Mutating a nanobody against an archaeal protein

The target was an archaeal prolyl-tRNA synthetase associated domain-containing protein.

Target sequence, possibly a single domain: MEQYIKQFLDNNNISYILHTHPAVFSCEEADIHCKHVPGTPGKNLFLKEEKGNQFFLVILSAHKKLNMNSLAPVLNVKKLKFANENELKEILGLTPGSVSPLGLLNDKEKKTRVIIDEEIWAAETVNFHPNINTESLEFTKDNFHRLITTLSSNFKILEI

Starting nanobody, numbered sequentially along the chain: QVQLVETGGGLVQPGGSLRLSCTASGFSLTTLRSNWVRQAPGKGLEWLSGISGREGRTYYADSVKGRFTISRDNAKNTLYLQMNSLQPDDTAVYFCAKSILIIYPDGSTENNYLYWGQGTQVTVSS

Predicted starting complex, target first:
Amino acid sequence: MEQYIKQFLDNNNISYILHTHPAVFSCEEADIHCKHVPGTPGKNLFLKEEKGNQFFLVILSAHKKLNMNSLAPVLNVKKLKFANENELKEILGLTPGSVSPLGLLNDKEKKTRVIIDEEIWAAETVNFHPNINTESLEFTKDNFHRLITTLSSNFKILEI
Amino acid sequence: QVQLVETGGGLVQPGGSLRLSCTASGFSLTTLRSNWVRQAPGKGLEWLSGISGREGRTYYADSVKGRFTISRDNAKNTLYLQMNSLQPDDTAVYFCAKSILIIYPDGSTENNYLYWGQGTQVTVSS
Repeated sequence: MEQYIKQFLDNNNISYILHTHPAVFSCEEADIHCKHVPGTPGKNLFLKEEKGNQFFLVILSAHKKLNMNSLAPVLNVKKLKFANENELKEILGLTPGSVSPLGLLNDKEKKTRVIIDEEIWAAETVNFHPNINTESLEFTKDNFHRLITTLSSNFKILEI
Repeated sequence: QVQLVETGGGLVQPGGSLRLSCTASGFSLTTLRSNWVRQAPGKGLEWLSGISGREGRTYYADSVKGRFTISRDNAKNTLYLQMNSLQPDDTAVYFCAKSILIIYPDGSTENNYLYWGQGTQVTVSS
């Protein structure tokens, strides 16, 4: 975990448990290499408005599939697509396979809207990579809620 | 194209029962929340009951709790509303609808309805 992430978590009184494991690039690899990490595994989808400049980080359970066509009207956009690797790097400072909510620390213009599936929000324990796919942070519900409210002033919780 | 079709409405005497059906095509009912909503003559829409997508958790408005039961048959892609102990003020057009639920920080919720059926009339009269 990079020092600026650790310092952010400590300064905001966000408690976690750090786990180390082999690199993970998919949900299937996470099931193999991260099975010892407690909590609901989250996945993070970095999306953009097709005809516009709005970006979205959608946080949901790793075993779910997102229906972007159903989500788009709720976000008041015509069509959603995945942001490309360059956009991911430029806005969140991340590469594919390591997308996490902690990438929001790199979003200096705060242009990313955060959408959280109710299953993740309600989970007693969740885990996410701290922007590196060889580590996982385990959070309790209360600490995950504090993390999100600290990272974003305007997030939405949806049952998706 | 997504389509929802309600059936099973009709005329029933007070105290009677009806079972409404809503058959979906173009998507699976295990995706997004499914709901029953009614509109009485001259009134607005009233949410009655919902069932969550994959987990199938059920929810009821206080006005129908204990009398109405929502259920789903995933193999038939069909949503049901069993209505018991019907009274004249249950007279309405009944709709099935698909939604995304928005959950606010205070714990309150709001349905964002995406797809609607055409509705089926239920009339409770002696």

All structures and binding effects described here were predicted by computation, and none was measured.

Trial 1. Phenylalanine 27, in the binder's CDR1 loop, had no steady contact with the target and was mutated to methionine. When this mutation went into the binder, predicted affinity rose sharply. Met27 only grazed target Asn67 and Ser70, while binder Ile100 gained a contact with target Leu71. Such light contacts hardly explain so large a gain, though the flexible methionine may have let neighboring residues settle against the target helix. This variant became the parent sequence.

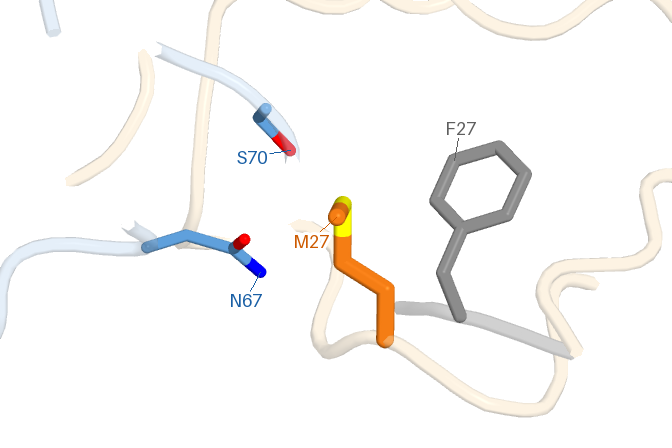
Phenylalanine 27 to methionine, with the old side chain in gray, the new one in orange, and target Asn67 and Ser70 in blue. In every panel, a dashed line is a polar contact in that particular model; some don't hold up in repeat predictions, and the text doesn't count them.

Trial 2. Asparagine 112, a CDR3 residue resting against target Val74, was mutated to phenylalanine. The variant's predicted affinity increased over that of the parent sequence. Phe112 kept the Val74 contact and also reached target Pro73, so the larger side chain probably covered more of this nonpolar patch on the helix. The mutation joined Met27 in the parent sequence.

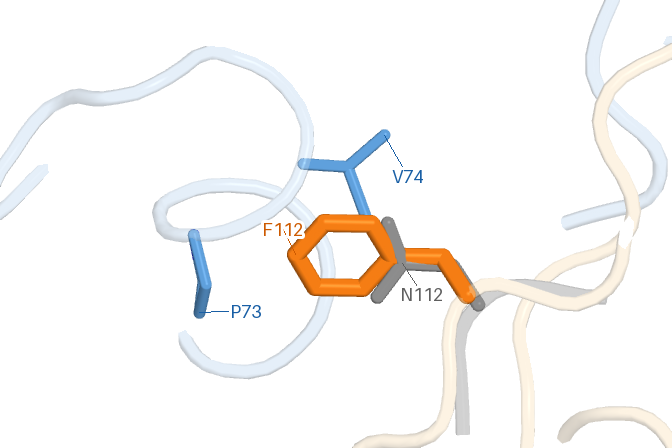
Asparagine 112 to phenylalanine, with target Pro73 and Val74.

Trial 3. Arginine 33 in CDR1, which formed a salt bridge with target Glu159, was mutated to lysine. With this change in the binder, modelled binding went down. Lys33 kept the positive charge but only brushed Glu159, and binder Leu32 lost its contact with target Ser70. The salt bridge seemed to depend on the reach and broad guanidinium group of arginine, which stayed in the parent sequence.

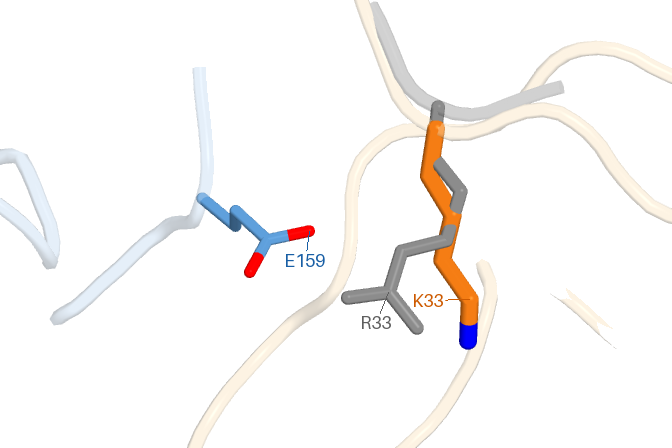
Arginine 33 to lysine, with target Glu159.

Trial 4. Arginine 57 in CDR2, the salt-bridge partner of target Glu118, was mutated to lysine. Introducing this mutation gave no real shift in predicted binding. Lys57 made no lasting contact with the target, but binder Glu55 also no longer sat close to the like charge of target Glu119. Relief of that repulsion may have offset the lost bridge, or the bridge may have been worth little. The parent sequence kept Arg57.

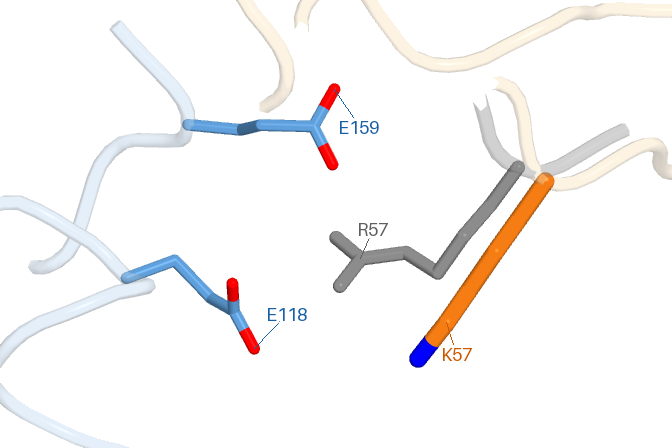
Arginine 57 to lysine, with target Glu118 and Glu159.

Trial 5. Isoleucine 100 in CDR3, nestled among target Ser70, Val74, Leu158 and Ile160, was mutated to tyrosine. When tyrosine took this position, computed affinity fell steeply. Tyr100 touched the same residues, reached target Leu71 and hydrogen-bonded to Ser70. However, binder Leu32 and Tyr115 both lost their hold on Ser70. The bulky ring probably displaced its neighbors, at a cost that the added contacts could not repay. The mutation was dropped.

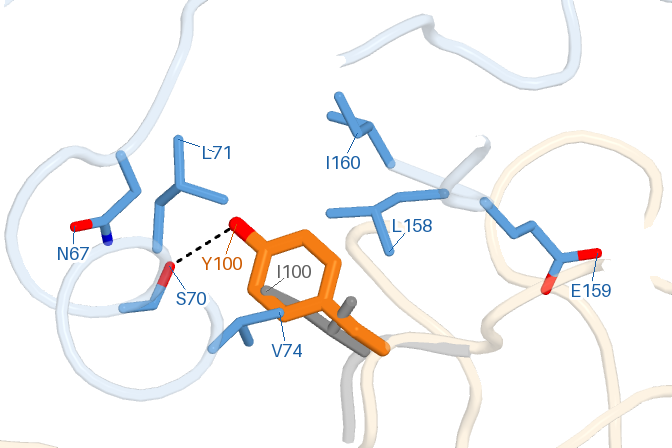
Isoleucine 100 to tyrosine, with target residues including Ser70, Leu71, Val74, Leu158 and Ile160.

Trial 6. Leucine 114 in CDR3, which lay against target Ser70 and Pro73, was mutated to histidine. This variant's predicted affinity decreased. His114 stayed against Ser70 and hydrogen-bonded to its backbone, but no longer touched Pro73. Binder Tyr115 lost its own hydrogen bond to Ser70, while binder Ile102 gained contact with target Val74. Exchanging one hydrogen bond for another probably did little to make up for leucine's nonpolar fit on the helix, and Leu114 was retained.

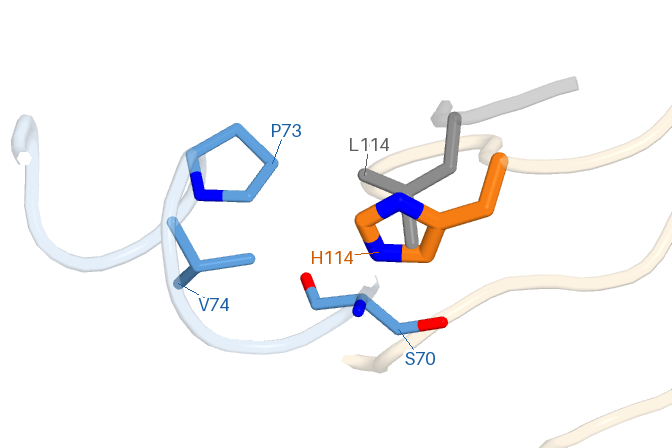
Leucine 114 to histidine, with target Ser70, Pro73 and Val74.

Trial 7. Binder isoleucine 100, in contact with target Ser70, Val74, Leu158 and Ile160, was mutated to leucine. Once this change was made, modelled binding went far down. Leu100 still met Val74 and Leu158 but missed Ser70 and Ile160. The two side chains are isomers of similar hydrophobicity, so the loss pointed to shape: branching next to the backbone apparently let isoleucine fill the space between the target's helix and strand. The parent sequence was unchanged.

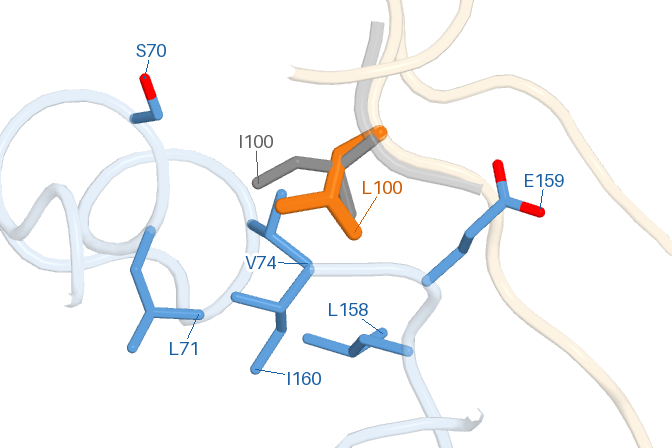
Isoleucine 100 to leucine, with target residues including Ser70, Val74, Leu158 and Ile160.

Trial 8. Leucine 101 in CDR3, which leaned on target Glu159 and shared a backbone hydrogen bond with it, was mutated to histidine. Introducing histidine brought a decline in predicted binding. His101 preserved both interactions. Elsewhere, binder Leu32 left target Ser70, and binder Glu55 was no longer near target Glu119. The contacts gave no clear explanation, although leucine may have fitted better along the nonpolar stem of Glu159. Leu101 was kept.

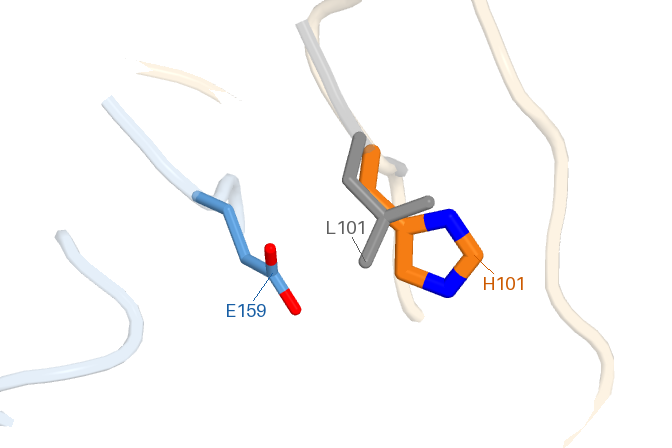
Leucine 101 to histidine, with target Glu159.

Trial 9. Binder phenylalanine 112, which covered target Pro73 and Val74, was mutated to leucine. When leucine was put in, predicted affinity fell a long way. Leu112 touched only Val74, and binder Leu114 also slipped off Pro73. The shorter side chain thus left the proline uncovered, which plausibly loosened this stretch of CDR3 from the helix. Phe112 remained in the parent sequence.

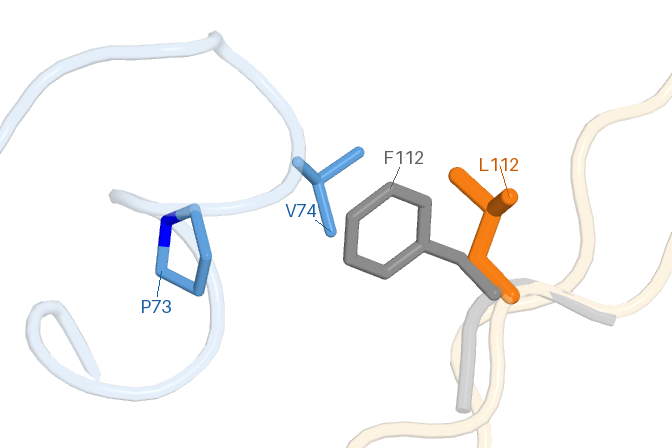
Phenylalanine 112 to leucine, with target Pro73 and Val74.

Trial 10. The same phenylalanine 112, lying over target Pro73 and Val74, was mutated to lysine. The variant's computed affinity was roughly maintained. Like leucine, Lys112 touched only Val74, but this time binder Leu114 stayed on Pro73. An aromatic ring was therefore not essential in the predictions, and lysine's long, flexible chain may have served by lying along Val74 without disturbing its neighbor. With no clear gain, the parent sequence kept Phe112.

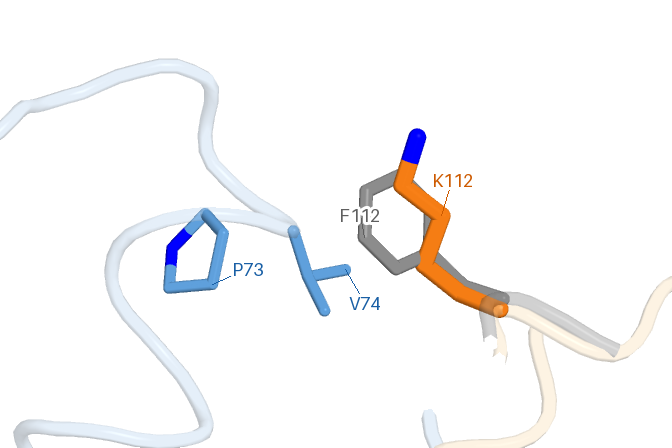
Phenylalanine 112 to lysine, with target Pro73 and Val74.

Trial 11. Tyrosine 115 in CDR3, hydrogen-bonded to target Ser70, was mutated to alanine. With alanine in this position, predicted binding stayed about level. Ala115 had no persistent target contact, and binder Leu32 and Leu114 came away from target Ser70 and Pro73, respectively. Meanwhile, binder Ile103 gained contact with target Leu158. Either that gain compensated or the lost interactions were minor, perhaps because binder Phe112 still covered Pro73. The mutation was not carried forward.

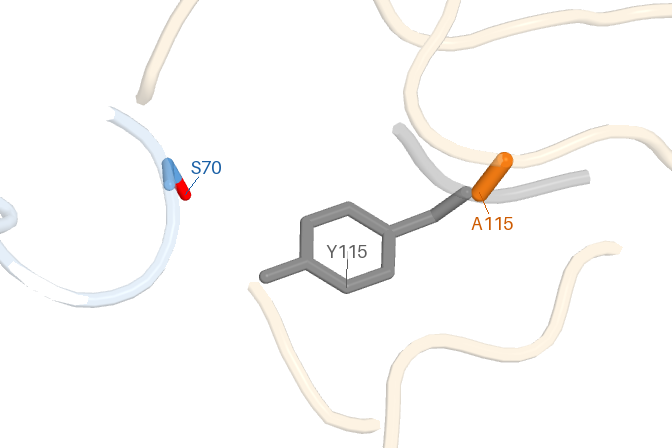
Tyrosine 115 to alanine, with target Ser70.

Trial 12. Binder leucine 101, which lay along target Glu159 and paired with its backbone, was mutated to asparagine. What came of this mutation was a decline in modelled binding. Asn101 kept both interactions, binder Ile103 picked up target Leu158, and binder Leu32 lost target Ser70. Again the contacts did not account for the result. Since histidine and asparagine both fell short, the position seemed to prefer a nonpolar side chain, and Leu101 stayed.

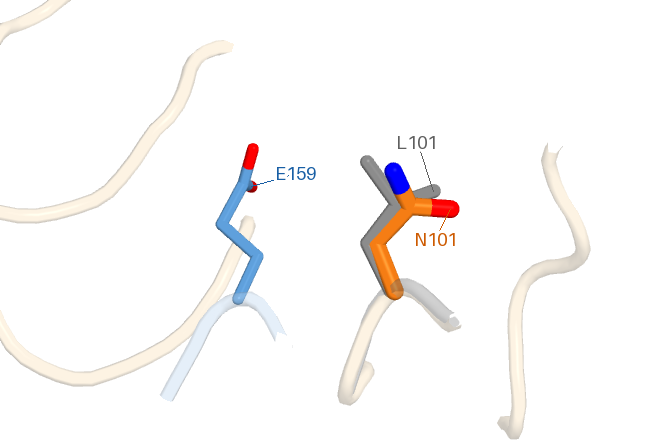
Leucine 101 to asparagine, with target Glu159.

Trial 13. Serine 52 in CDR2, in only glancing contact with target Glu159, was mutated to lysine. When this lysine was placed in the binder, predicted affinity held about steady. Lys52 lay against Glu159 and formed a salt bridge with target Glu118, and binder Glu55 no longer crowded target Glu119. These changes looked favorable, but the cost of ordering a flexible side chain and stripping water from the charges may have cancelled the benefit. The parent sequence kept Ser52.

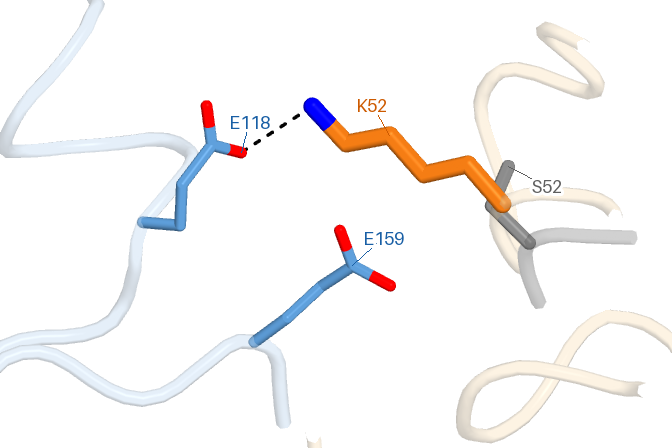
Serine 52 to lysine, with target Glu118 and Glu159.

Trial 14. Binder serine 52, just within reach of target Glu159, was next mutated to leucine. The leucine variant's predicted affinity decreased. Leu52 rested on Glu159, while binder Leu32 and Tyr115 lost their contacts with target Ser70. Those losses had been tolerated in trial 11, so a likelier cause was nonpolar bulk beside an acidic residue, without the compensating charge that lysine supplied. The mutation was set aside.

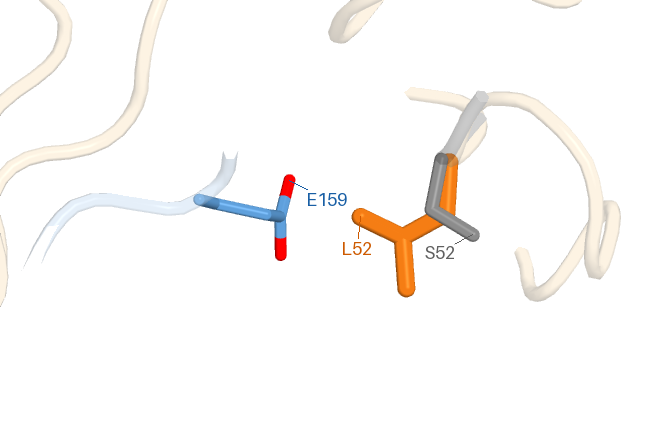
Serine 52 to leucine, with target Glu159.

Trial 15. Binder isoleucine 100, seated among target Ser70, Val74, Leu158 and Ile160, was mutated to arginine. With this substitution, computed binding went down heavily. The variant could not be placed reliably on the target, so there were no new contacts to interpret. A long, charged side chain was presumably hard to accommodate in a snug, largely nonpolar site. Ile100 was retained.

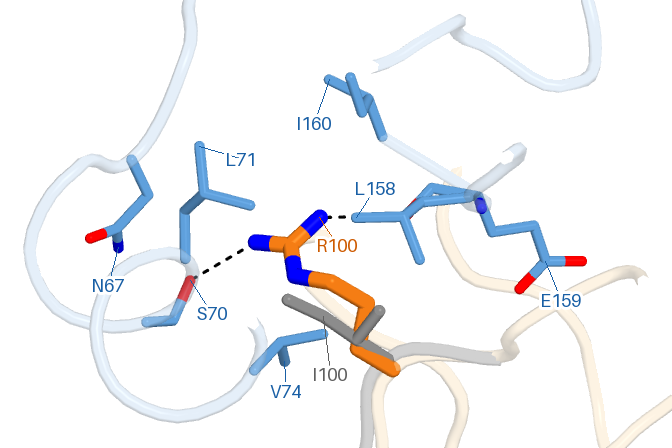
Isoleucine 100 to arginine, with target residues including Ser70, Val74, Leu158 and Ile160.

Trial 16. Binder isoleucine 100, with those same target neighbors, was mutated to lysine. Introducing lysine produced a large decline in predicted binding. The modelled complex was again too uncertain to read, but burying a charge among hydrophobic residues would probably be costly. Together with tyrosine, leucine and arginine, this result suggested that the site selected for both shape and nonpolar character. The parent sequence stood.

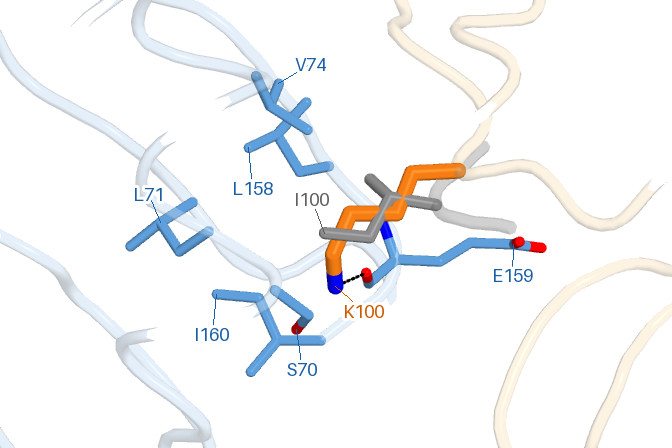
Isoleucine 100 to lysine, with target residues including Ser70, Val74, Leu158 and Ile160.

Trial 17. Binder arginine 33, salt-bridged to target Glu159, was mutated to tyrosine. When tyrosine went into this position, predicted affinity fell sharply. No trustworthy bound arrangement emerged, leaving only chemistry to suggest a reason. Tyrosine removed the positive charge that lysine had preserved and added a rigid ring, which may explain why it fared even worse. Arg33 was kept.

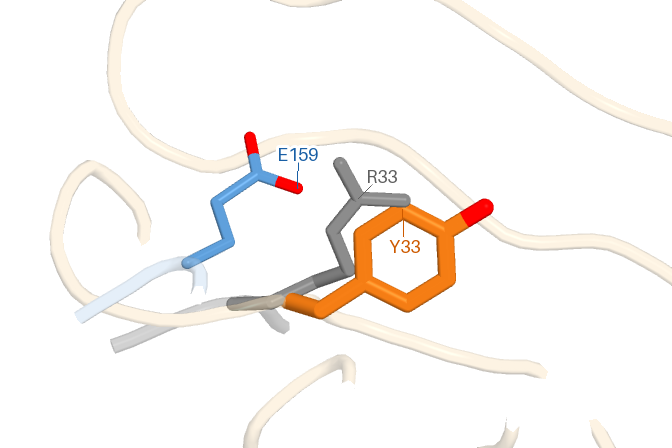
Arginine 33 to tyrosine, with target Glu159.

The best design overall carried phenylalanine 27 to methionine and asparagine 112 to phenylalanine. It was predicted to bind far better than the starting nanobody, with moderate confidence in the modelled interface.

Final sequence: QVQLVETGGGLVQPGGSLRLSCTASGMSLTTLRSNWVRQAPGKGLEWLSGISGREGRTYYADSVKGRFTISRDNAKNTLYLQMNSLQPDDTAVYFCAKSILIIYPDGSTENFYLYWGQGTQVTVSS

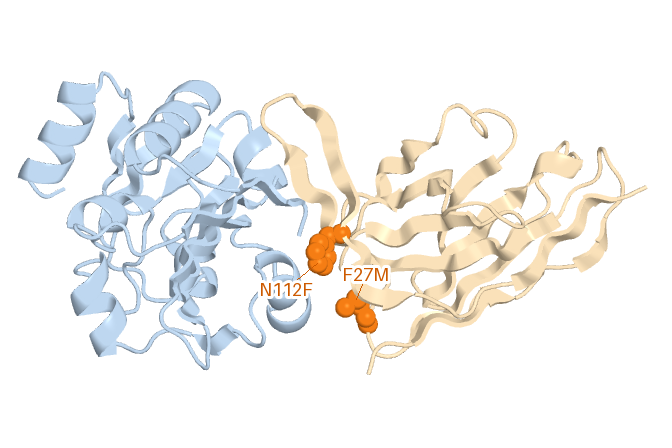
The whole final complex, with the target in pale blue, the binder in pale orange and the side chains that differ from the start as orange spheres.

Against this target, the predictions favored a largely hydrophobic CDR3 spanning the helix at Ser70 to Val74 and the strand at Ile157 to Glu159. Binder position 100 was especially demanding, preferring isoleucine by a wide margin to aromatic, charged or differently branched replacements. Binder Leu101 and Ile103 paired with the strand's backbone, and leucine outperformed polar residues at 101. On the helix, the favored designs kept target Pro73 covered, using leucine at binder position 114 and a long side chain, phenylalanine or lysine, at 112. In CDR1, the predictions favored methionine over phenylalanine at 27, and arginine at 33 to pair with target Glu159.

The predictions argued against replacing binder Ile100 or Arg33, and against leucine at 52 or 112 and histidine at 114. Salt bridges to target Glu118 and the hydrogen bond from binder Tyr115 could come or go with little predicted effect, so an added polar contact was not, by itself, a sign of a better design.